Designing a minibinder against a DUF1353 domain-containing protein

The target is a DUF1353 domain-containing protein from a viral metagenome.

Target sequence: MSAFTDPIRIHQDPDDPKFWITDAVHRYHVGSEDSDEVITVPEGFRTDFQSIPPPLWSIFGHPLDAYAASGLFHDYIYQFPGDGVEEDRSRGCCDNLYEEMNEVLKCPWWKRMGKWLGVRIGGWRAWKRYRAAERARKATERAREIVAKIQEKYSNTEG

Starting binder: SIIKRLLSIAQYYINRLEDSYERIERAKSPEDYDRYLDDYGRLSARYIPIIMRILRIIQELLQ

In silico complex, binder last:
Amino acid sequence: MSAFTDPIRIHQDPDDPKFWITDAVHRYHVGSEDSDEVITVPEGFRTDFQSIPPPLWSIFGHPLDAYAASGLFHDYIYQFPGDGVEEDRSRGCCDNLYEEMNEVLKCPWWKRMGKWLGVRIGGWRAWKRYRAAERARKATERAREIVAKIQEKYSNTEG
Amino acid sequence: SIIKRLLSIAQYYINRLEDSYERIERAKSPEDYDRYLDDYGRLSARYIPIIMRILRIIQELLQ
């Protein structure tokens, strides 16, 4: 059975109250406590819960309610969908894990389904922004590496 | 030379993208973070294709 193995420990950013910062490592074991698939949110992870659409907050509860752990992990795996696995999770997989986490946290089924549906419909913008930014960052790093190799080769041929 | 000029252009665009990403990391407010993330998205959509085309041309010239 999937499990959270760490109590939630976060504090509000004093300079920007919209953001919350983890004070410790937070782990979620997918499938069982002995699972090789462990999602690990590092200490110092800063989040504003953007992966959870704000209209959901007034209907199904604020991300910092009794189910805050699921919101924390959902925002984290939207940013880092490959954590704890060999291939990046799809958005659908991340949203299904969010629903599972809420079940582990004993969220009532109607609230769980509402939260799940909300991220299925409204989480797309955050997902796209994170995927596009990560792809661009990796492409820029690759381009820098290619430039470095070309400069070395060109320097030798000019030589 | 033409390769040296092309490298300089590619490096300019790479520098702009790296600077834009750094602003995201140093953002001090949610408004700045959102703005910088959107800026980075727009710049990368324009600049990545240009960079990759330039690098491809250079690699073909060095063949």
């Amino acid at each position: 059975m999937s499990a959270f193995t760490d109590p939630i420990r976060i504090h509000q950013d004093p300079d920007d109250p919209k953001f919350w910062i983890t004070d410790a490592v937070h782990r979620y074991h997918v499938g069982s406590e002995d699972s090789d698939e462990v999602i690990t949110v590092p200490e110092g992870f800063r989040t504003d819960f953007q992966s959870i659409p704000p209209p959901l907050w007034s209907i199904f509860g604020h991300p910092l309610d009794a189910y805050a752990a699921s919101g924390l992990f959902h925002d984290y795996i939207y940013q880092f969908p490959g954590d704890g696995v060999e291939e990046d999770r799809s958005r659908g997989c991340c949203d299904n894990l969010y629903e599972e986490m809420n079940e582990v946290l004993k969220c009532p089924w109607w609230k769980r389904m509402g939260k799940w549906l909300g991220v299925r419909i409204g989480g797309w913008r955050a997902w796209k922004r994170y995927r596009a930014a990560e792809r661009a960052r990796k492409a820029t790093e690759r381009a820098r590496e290619i430039v470095a190799k070309i400069q070395e080769k060109y320097s030798n041929t000019e030589g | 030379s033409i390769i040296k000029r092309l490298l300089s252009i590619a490096q300019y665009y790479i520098n702009r993208l790296e600077d834009s990403y750094e602003r995201i990391e140093r953002a001090k407010s949610p408004e700045d973070y959102d703005r910088y993330l959107d800026d980075y998205g727009r710049l990368s959509a324009r600049y990545i294709p240009i960079i990759m085309r330039i690098l491809r041309i250079i690699q073909e010239l060095l063949q």

All structures and effects on binding described here are computed predictions, not laboratory measurements.

Round 1. In terms of predicted binding, the binder edit Leu37Ile is neither a gain nor a loss relative to the starting design, our first baseline. Both side chains rest against the target's Arg129 from the binder's second helix, so moving the branch point seems to matter little. Leu37 stays.

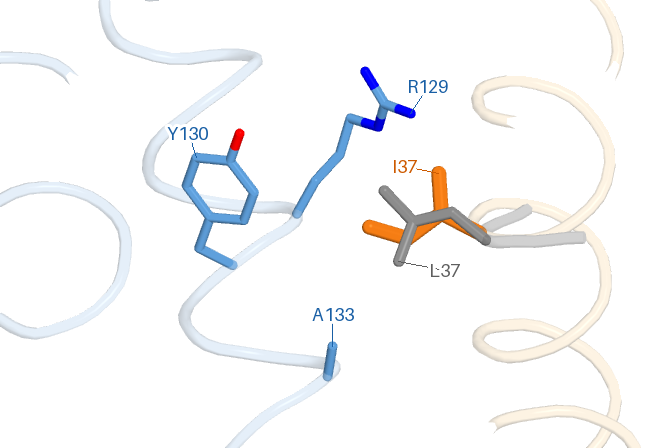
Leu37Ile beside target Arg129, Tyr130 and Ala133, with the old side chain gray, the new one orange and target residues blue. These views use one predicted model apiece and draw its polar contacts as dashes; only those that persist from model to model count as bonds in the text.

Round 2. With Pro30Ser and Tyr40Leu, the target is predicted to find the binder a tighter partner. Ser30 keeps proline's contact with target Lys18 and Phe19 and adds hydrogen bonds to target Asp48 and, through the backbone, Asp16. Leu40 still covers target Ala133 and Ala136 but loses tyrosine's hydrogen bond to the Arg137 backbone. The new polar contacts may help, though neither edit is tested alone. Both enter the baseline.

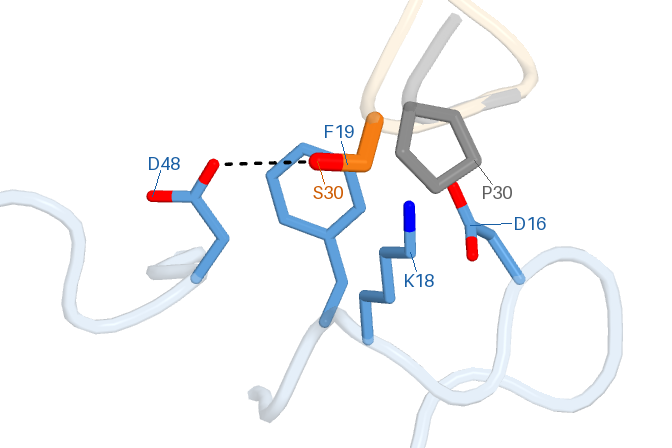
Pro30Ser with target Asp16, Lys18, Phe19 and Asp48.

Round 3. The complex bearing Tyr21Asp is likely tighter than the baseline complex. On the first helix, tyrosine only lies against target Arg137, whereas aspartate also forms a salt bridge with it. Pairing opposite charges plausibly explains the gain, and Asp21 is kept.

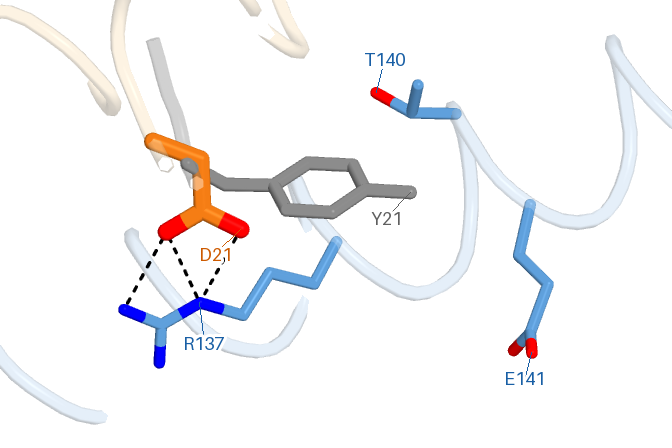
Tyr21Asp with target Arg137, Thr140 and Glu141.

Round 4. Ile58Leu leaves predicted binding about level with the baseline. Either residue meets target Ile150 from late in the second helix. Binder Leu62 gains contact with target Tyr154 while binder Leu7 loses target Val147, suggesting a reshuffle of similar hydrophobic contacts. Ile58 remains.

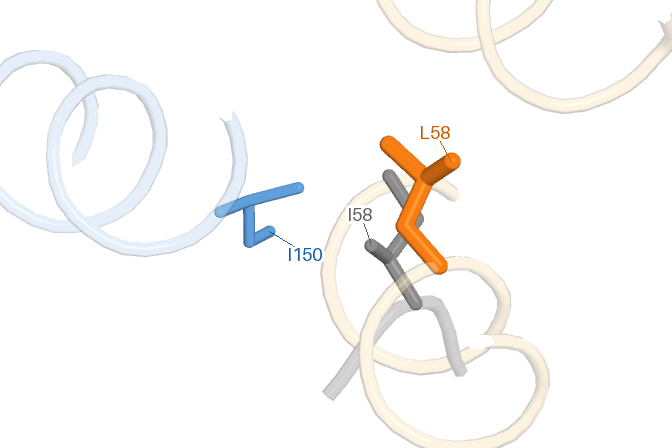
Ile58Leu against target Ile150.

Round 5. If Tyr33Asn is built in, the target is expected to find the binder an essentially unchanged partner. The smaller asparagine still touches target Phe19, so this contact apparently does not require an aromatic ring. The baseline keeps Tyr33.

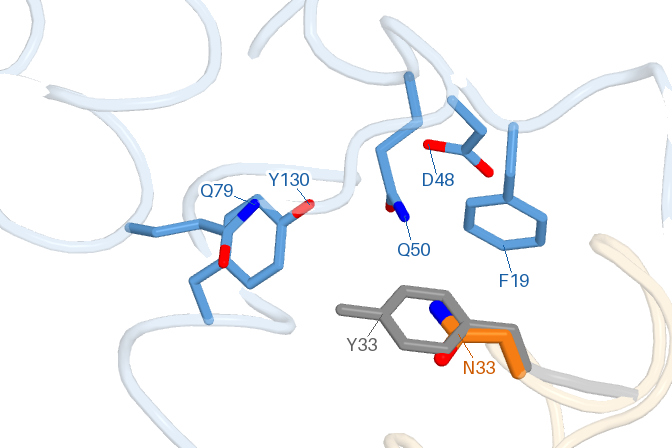
Tyr33Asn near target Phe19, Asp48, Gln50 and Tyr130.

Round 6. The complex with Leu37Met is likely no different in strength from the baseline's. Methionine preserves leucine's current contacts with target Arg129 and Tyr130 and also reaches Ala133. Extra contact need not bring a gain, and the edit is dropped.

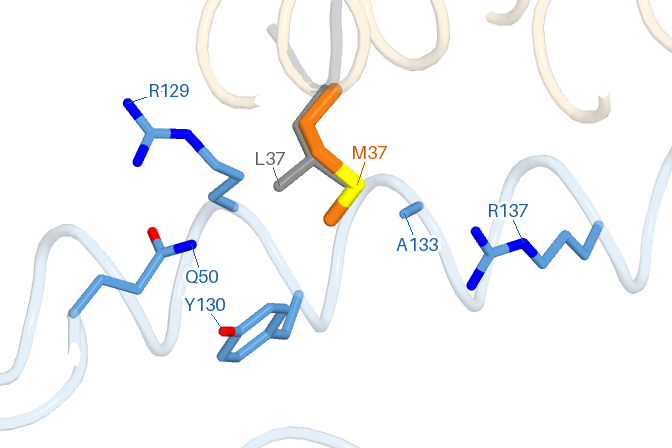
Leu37Met among target Arg129, Tyr130 and Ala133.

Round 7. In predicted binding, Ile14Gln with Gln59Ser is a large step backward. Ile14, on the first helix, fits against target Ala143 and Arg144, but glutamine holds only Arg144. The short Ser59 hardly reaches target Ile150, which Gln59 contacts, and binder Asn15 loses its hydrogen bond to target Arg144. Poorer cover of this helix's nonpolar surface is a plausible cause, though the edits cannot be separated. Neither is kept.

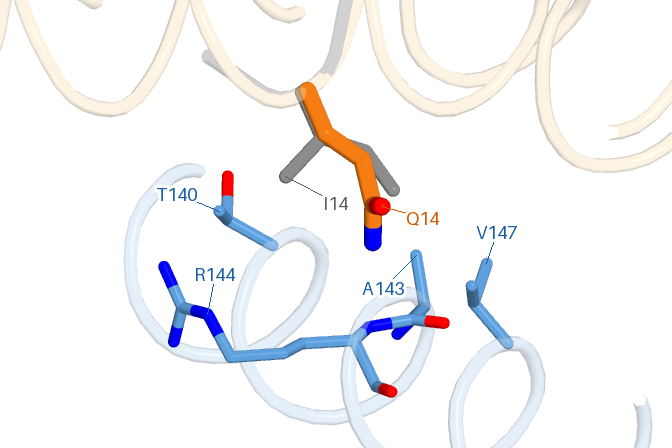
Ile14Gln with target Thr140, Ala143, Arg144 and Val147.

Round 8. Given Ser1Arg, Asp34Phe and Asp38Val, the binder is predicted to be a far looser partner. Both aspartates form salt bridges with target Arg129, which their nonpolar replacements scarcely touch. Position 34 also loses its hydrogen bond to target Gln50, and position 1 its bond to target Tyr154. Stripping Arg129 of polar partners may be costly, but the blame could be shared. All are discarded.

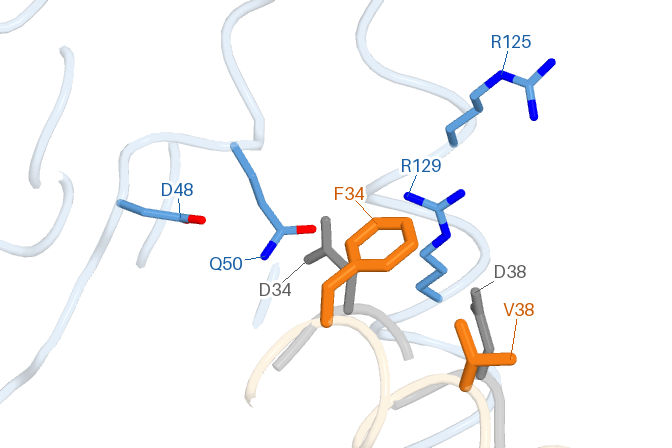
Asp34Phe and Asp38Val near target Asp48, Gln50 and Arg129.

Round 9. The complex bearing Ile58Trp is likely about as tight as the baseline's. Tryptophan extends from target Ile150 to Tyr154, but binder Ser1 and Ile3 lose their hold on that tyrosine. The ring seems to exchange one set of contacts for another, so Ile58 stays.

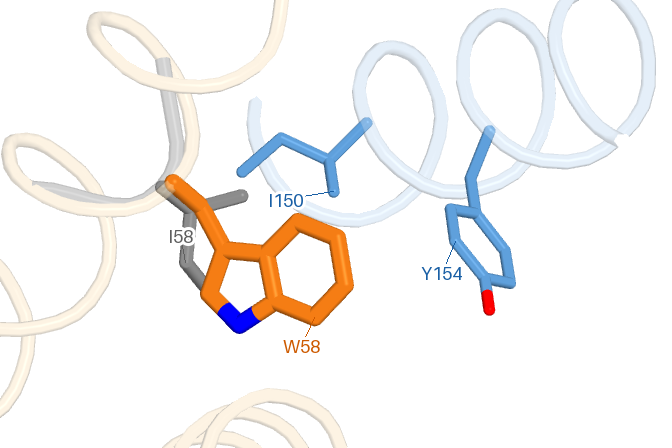
Ile58Trp with target Ile150 and Tyr154.

Round 10. Together, Leu17Trp, Glu18Pro and Ser44Tyr are a major setback for predicted binding. In the baseline, Leu17 grazes target Thr140, Glu18 forms a salt bridge with target Arg144, and Ser44 sits against target Ala136. The variant cannot be placed reliably, so its contacts are unknown. Proline could disrupt the first helix, and the large rings could crowd the interface. None is adopted.

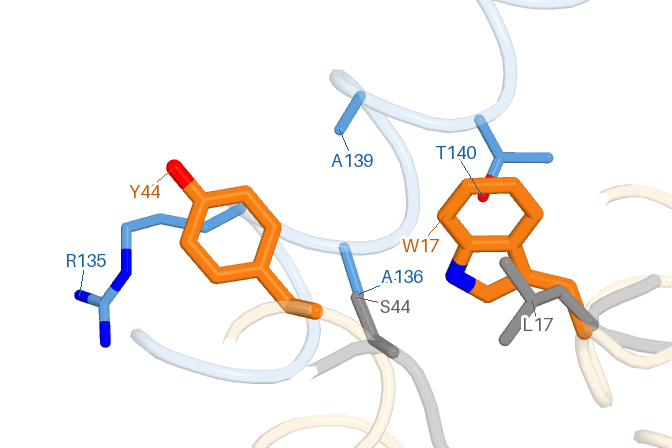
Ser44Tyr and Leu17Trp near target Arg135, Ala136, Ala139 and Thr140.

Round 11. With Ser30His and Ile48Val, the target is expected to bind much as before. His30 keeps the hydrogen bond to target Asp48 but gives up target Asp16 and Phe19. The binder's Val48, like isoleucine, touches target Ala139. These retained contacts may suffice, and the baseline stands.

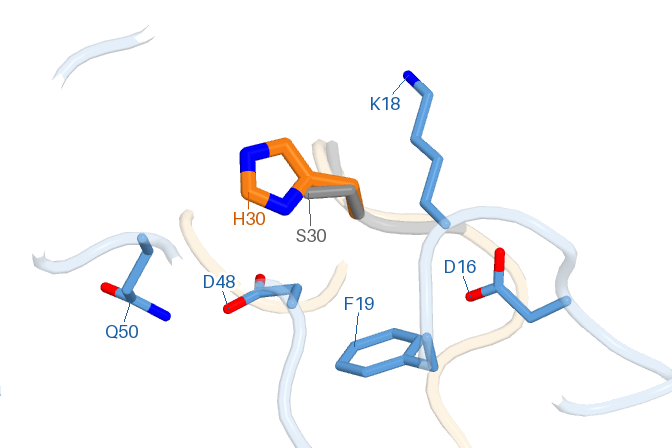
Ser30His with target Asp16, Lys18, Phe19, Asp48 and Gln50.

Round 12. The complex carrying Ile14Tyr, Ser29Met and Ile51Tyr is likely much looser than the baseline's. Binder Ile14 and, more distantly, Ile51 face target Ala143, while Ser29, in a loop, brushes target Asp16 and Phe19. No dependable binding arrangement emerges for the variant. The tyrosines may be too bulky opposite Ala143, although no edit is isolated. All are set aside.

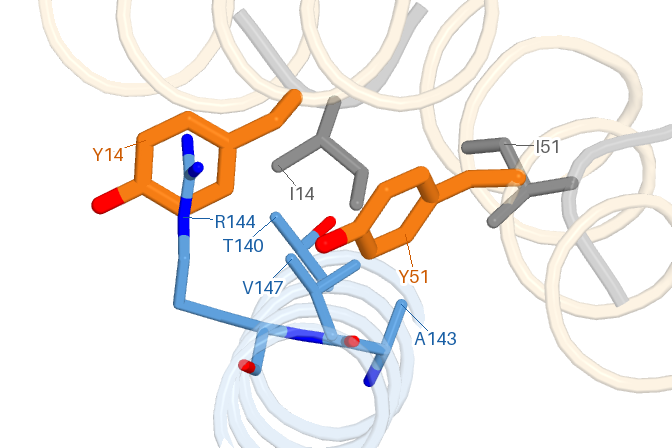
Ile14Tyr and Ile51Tyr, laid onto the baseline pose, near target Thr140, Ala143, Arg144 and Val147.

Round 13. For predicted binding, Glu18Ser is neither a gain nor a loss. Serine replaces the salt bridge to target Arg144 with a hydrogen bond and loses contact with target Thr140. A neutral polar partner appears sufficient here, but the baseline retains Glu18.

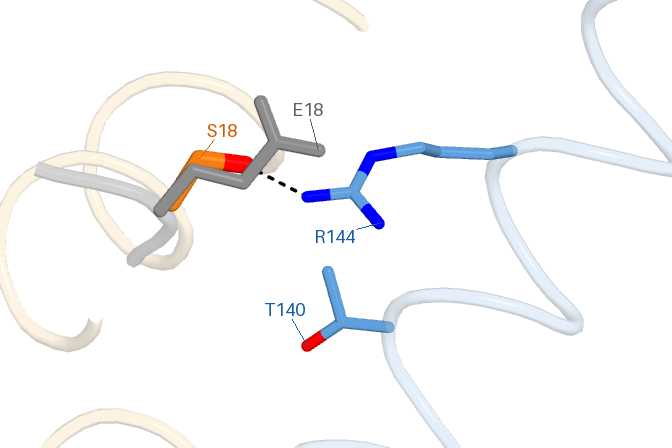
Glu18Ser with target Thr140 and Arg144.

Round 14. If Leu7Asp is introduced, the target is predicted to find the binder a far looser partner. Leu7, early in the first helix, nestles against target Val147, Ile150 and Gln151, whereas the variant has no trustworthy placement. Burying a charge against this largely hydrophobic patch probably costs too much, since aspartate must shed its water. Leu7 stays.

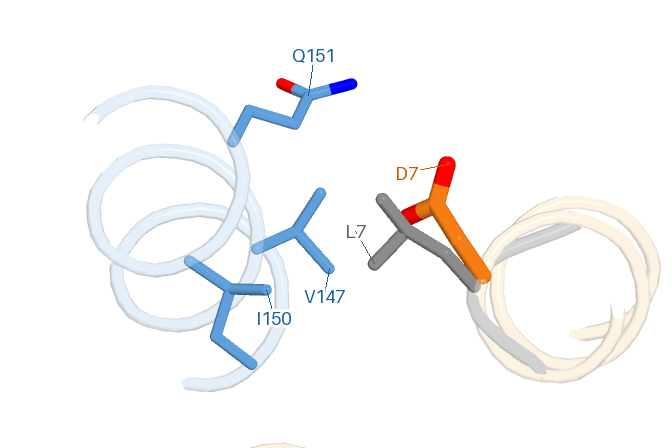
Leu7Asp, laid onto the baseline pose, beside target Val147, Ile150 and Gln151.

Round 15. The complex bearing Asp34His is likely tighter than the baseline's. Asp34 forms a salt bridge with target Arg129 but lies close to the like-charged target Asp48. Histidine hydrogen-bonds to both and stays in contact with target Gln50. It probably relieves repulsion while still offering polar groups, which round 8's phenylalanine cannot do. His34 joins the baseline.

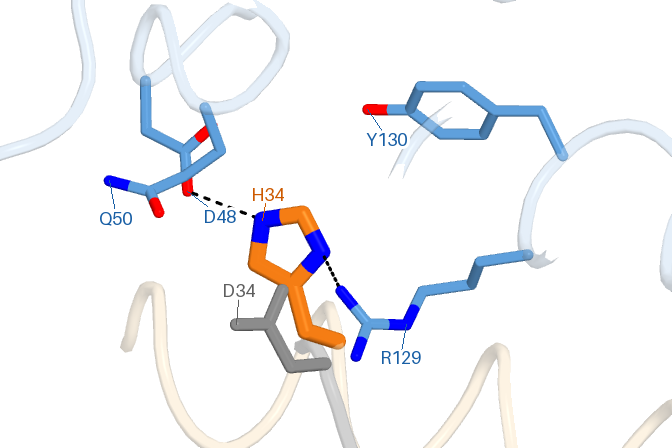
Asp34His among target Asp48, Gln50, Arg129 and Tyr130.

Round 16. In terms of predicted binding, Asn15Gln, Ala27Val and Ser30Tyr together fall far below the baseline. Gln15 loses asparagine's hydrogen bond to target Arg144, and Val27 loses the binder loop's backbone bond to target Arg46. Tyr30 hydrogen-bonds to target Gln50 instead of Asp48 and leaves Phe19. Each replacement is larger and may upset local geometry, but their shares are unknown. None is carried forward.

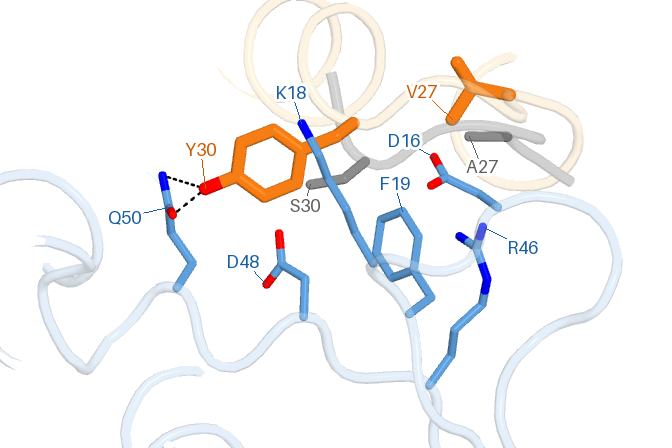
Ser30Tyr and Ala27Val near target Asp16, Phe19, Arg46, Asp48 and Gln50.

Round 17. With Lys4Arg, Tyr33Phe and Leu37Thr, the binder is predicted to be a tighter partner. Arg4 has less contact with target Tyr154 than lysine does, Phe33 stays on target Phe19, and Thr37 keeps target Arg129 but loses Tyr130. Binder Leu40 gains contact with target Arg137. These shifts do not clearly explain the improvement, and no single edit can take credit. All are kept.

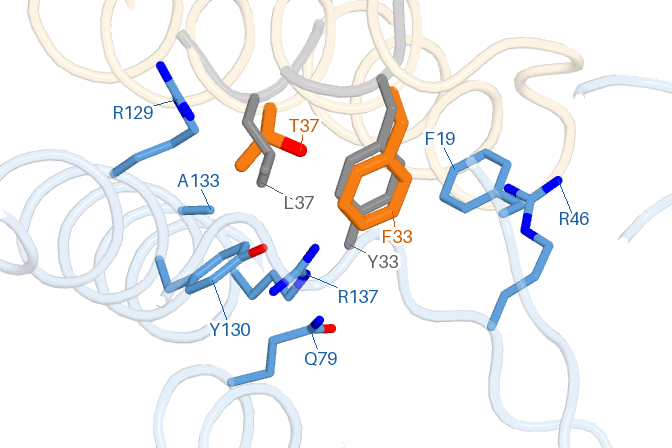
Leu37Thr and Tyr33Phe near target Phe19, Arg129, Tyr130 and Ala133.

The best design overall carries Lys4Arg, Tyr21Asp, Pro30Ser, Tyr33Phe, Asp34His, Leu37Thr and Tyr40Leu. It is predicted to bind far better than the starting binder, with a confidently modelled interface.

Final binder: SIIRRLLSIAQYYINRLEDSDERIERAKSSEDFHRYTDDLGRLSARYIPIIMRILRIIQELLQ

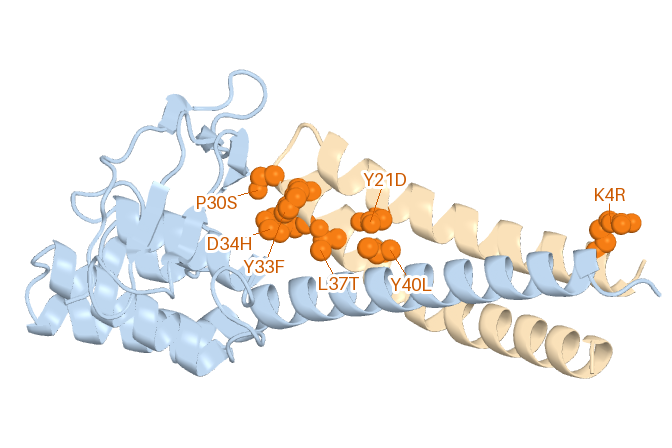
The final complex, with the target pale blue, the binder pale orange and side chains that differ from the start as orange spheres.

The predictions favor moderately sized hydrophobic side chains along the target helix running from Ala133 to Ile150, supplied by binder Leu7, Ile14, Leu40, Ile48, Met52, Leu55 and Ile58. They also favor polar partners for that helix's arginines: binder Asp21 for target Arg137, Asp38 for Arg129, and glutamate or serine at binder position 18 for Arg144. Facing the target's loops, they favor histidine at binder position 34, linking target Asp48 and Arg129, and a hydrogen-bond donor at 30 that reaches target Asp48. Binder positions 33, 37 and 58 tolerate the variety tried.

The clearest things to avoid are a negative charge at binder position 7 and one at 34, beside target Asp48. Less certainly, because the edits come in groups, the predictions disfavor polar or bulky replacements for Ile14, large rings facing the target's alanines, proline within the first helix, and nonpolar residues at both 34 and 38.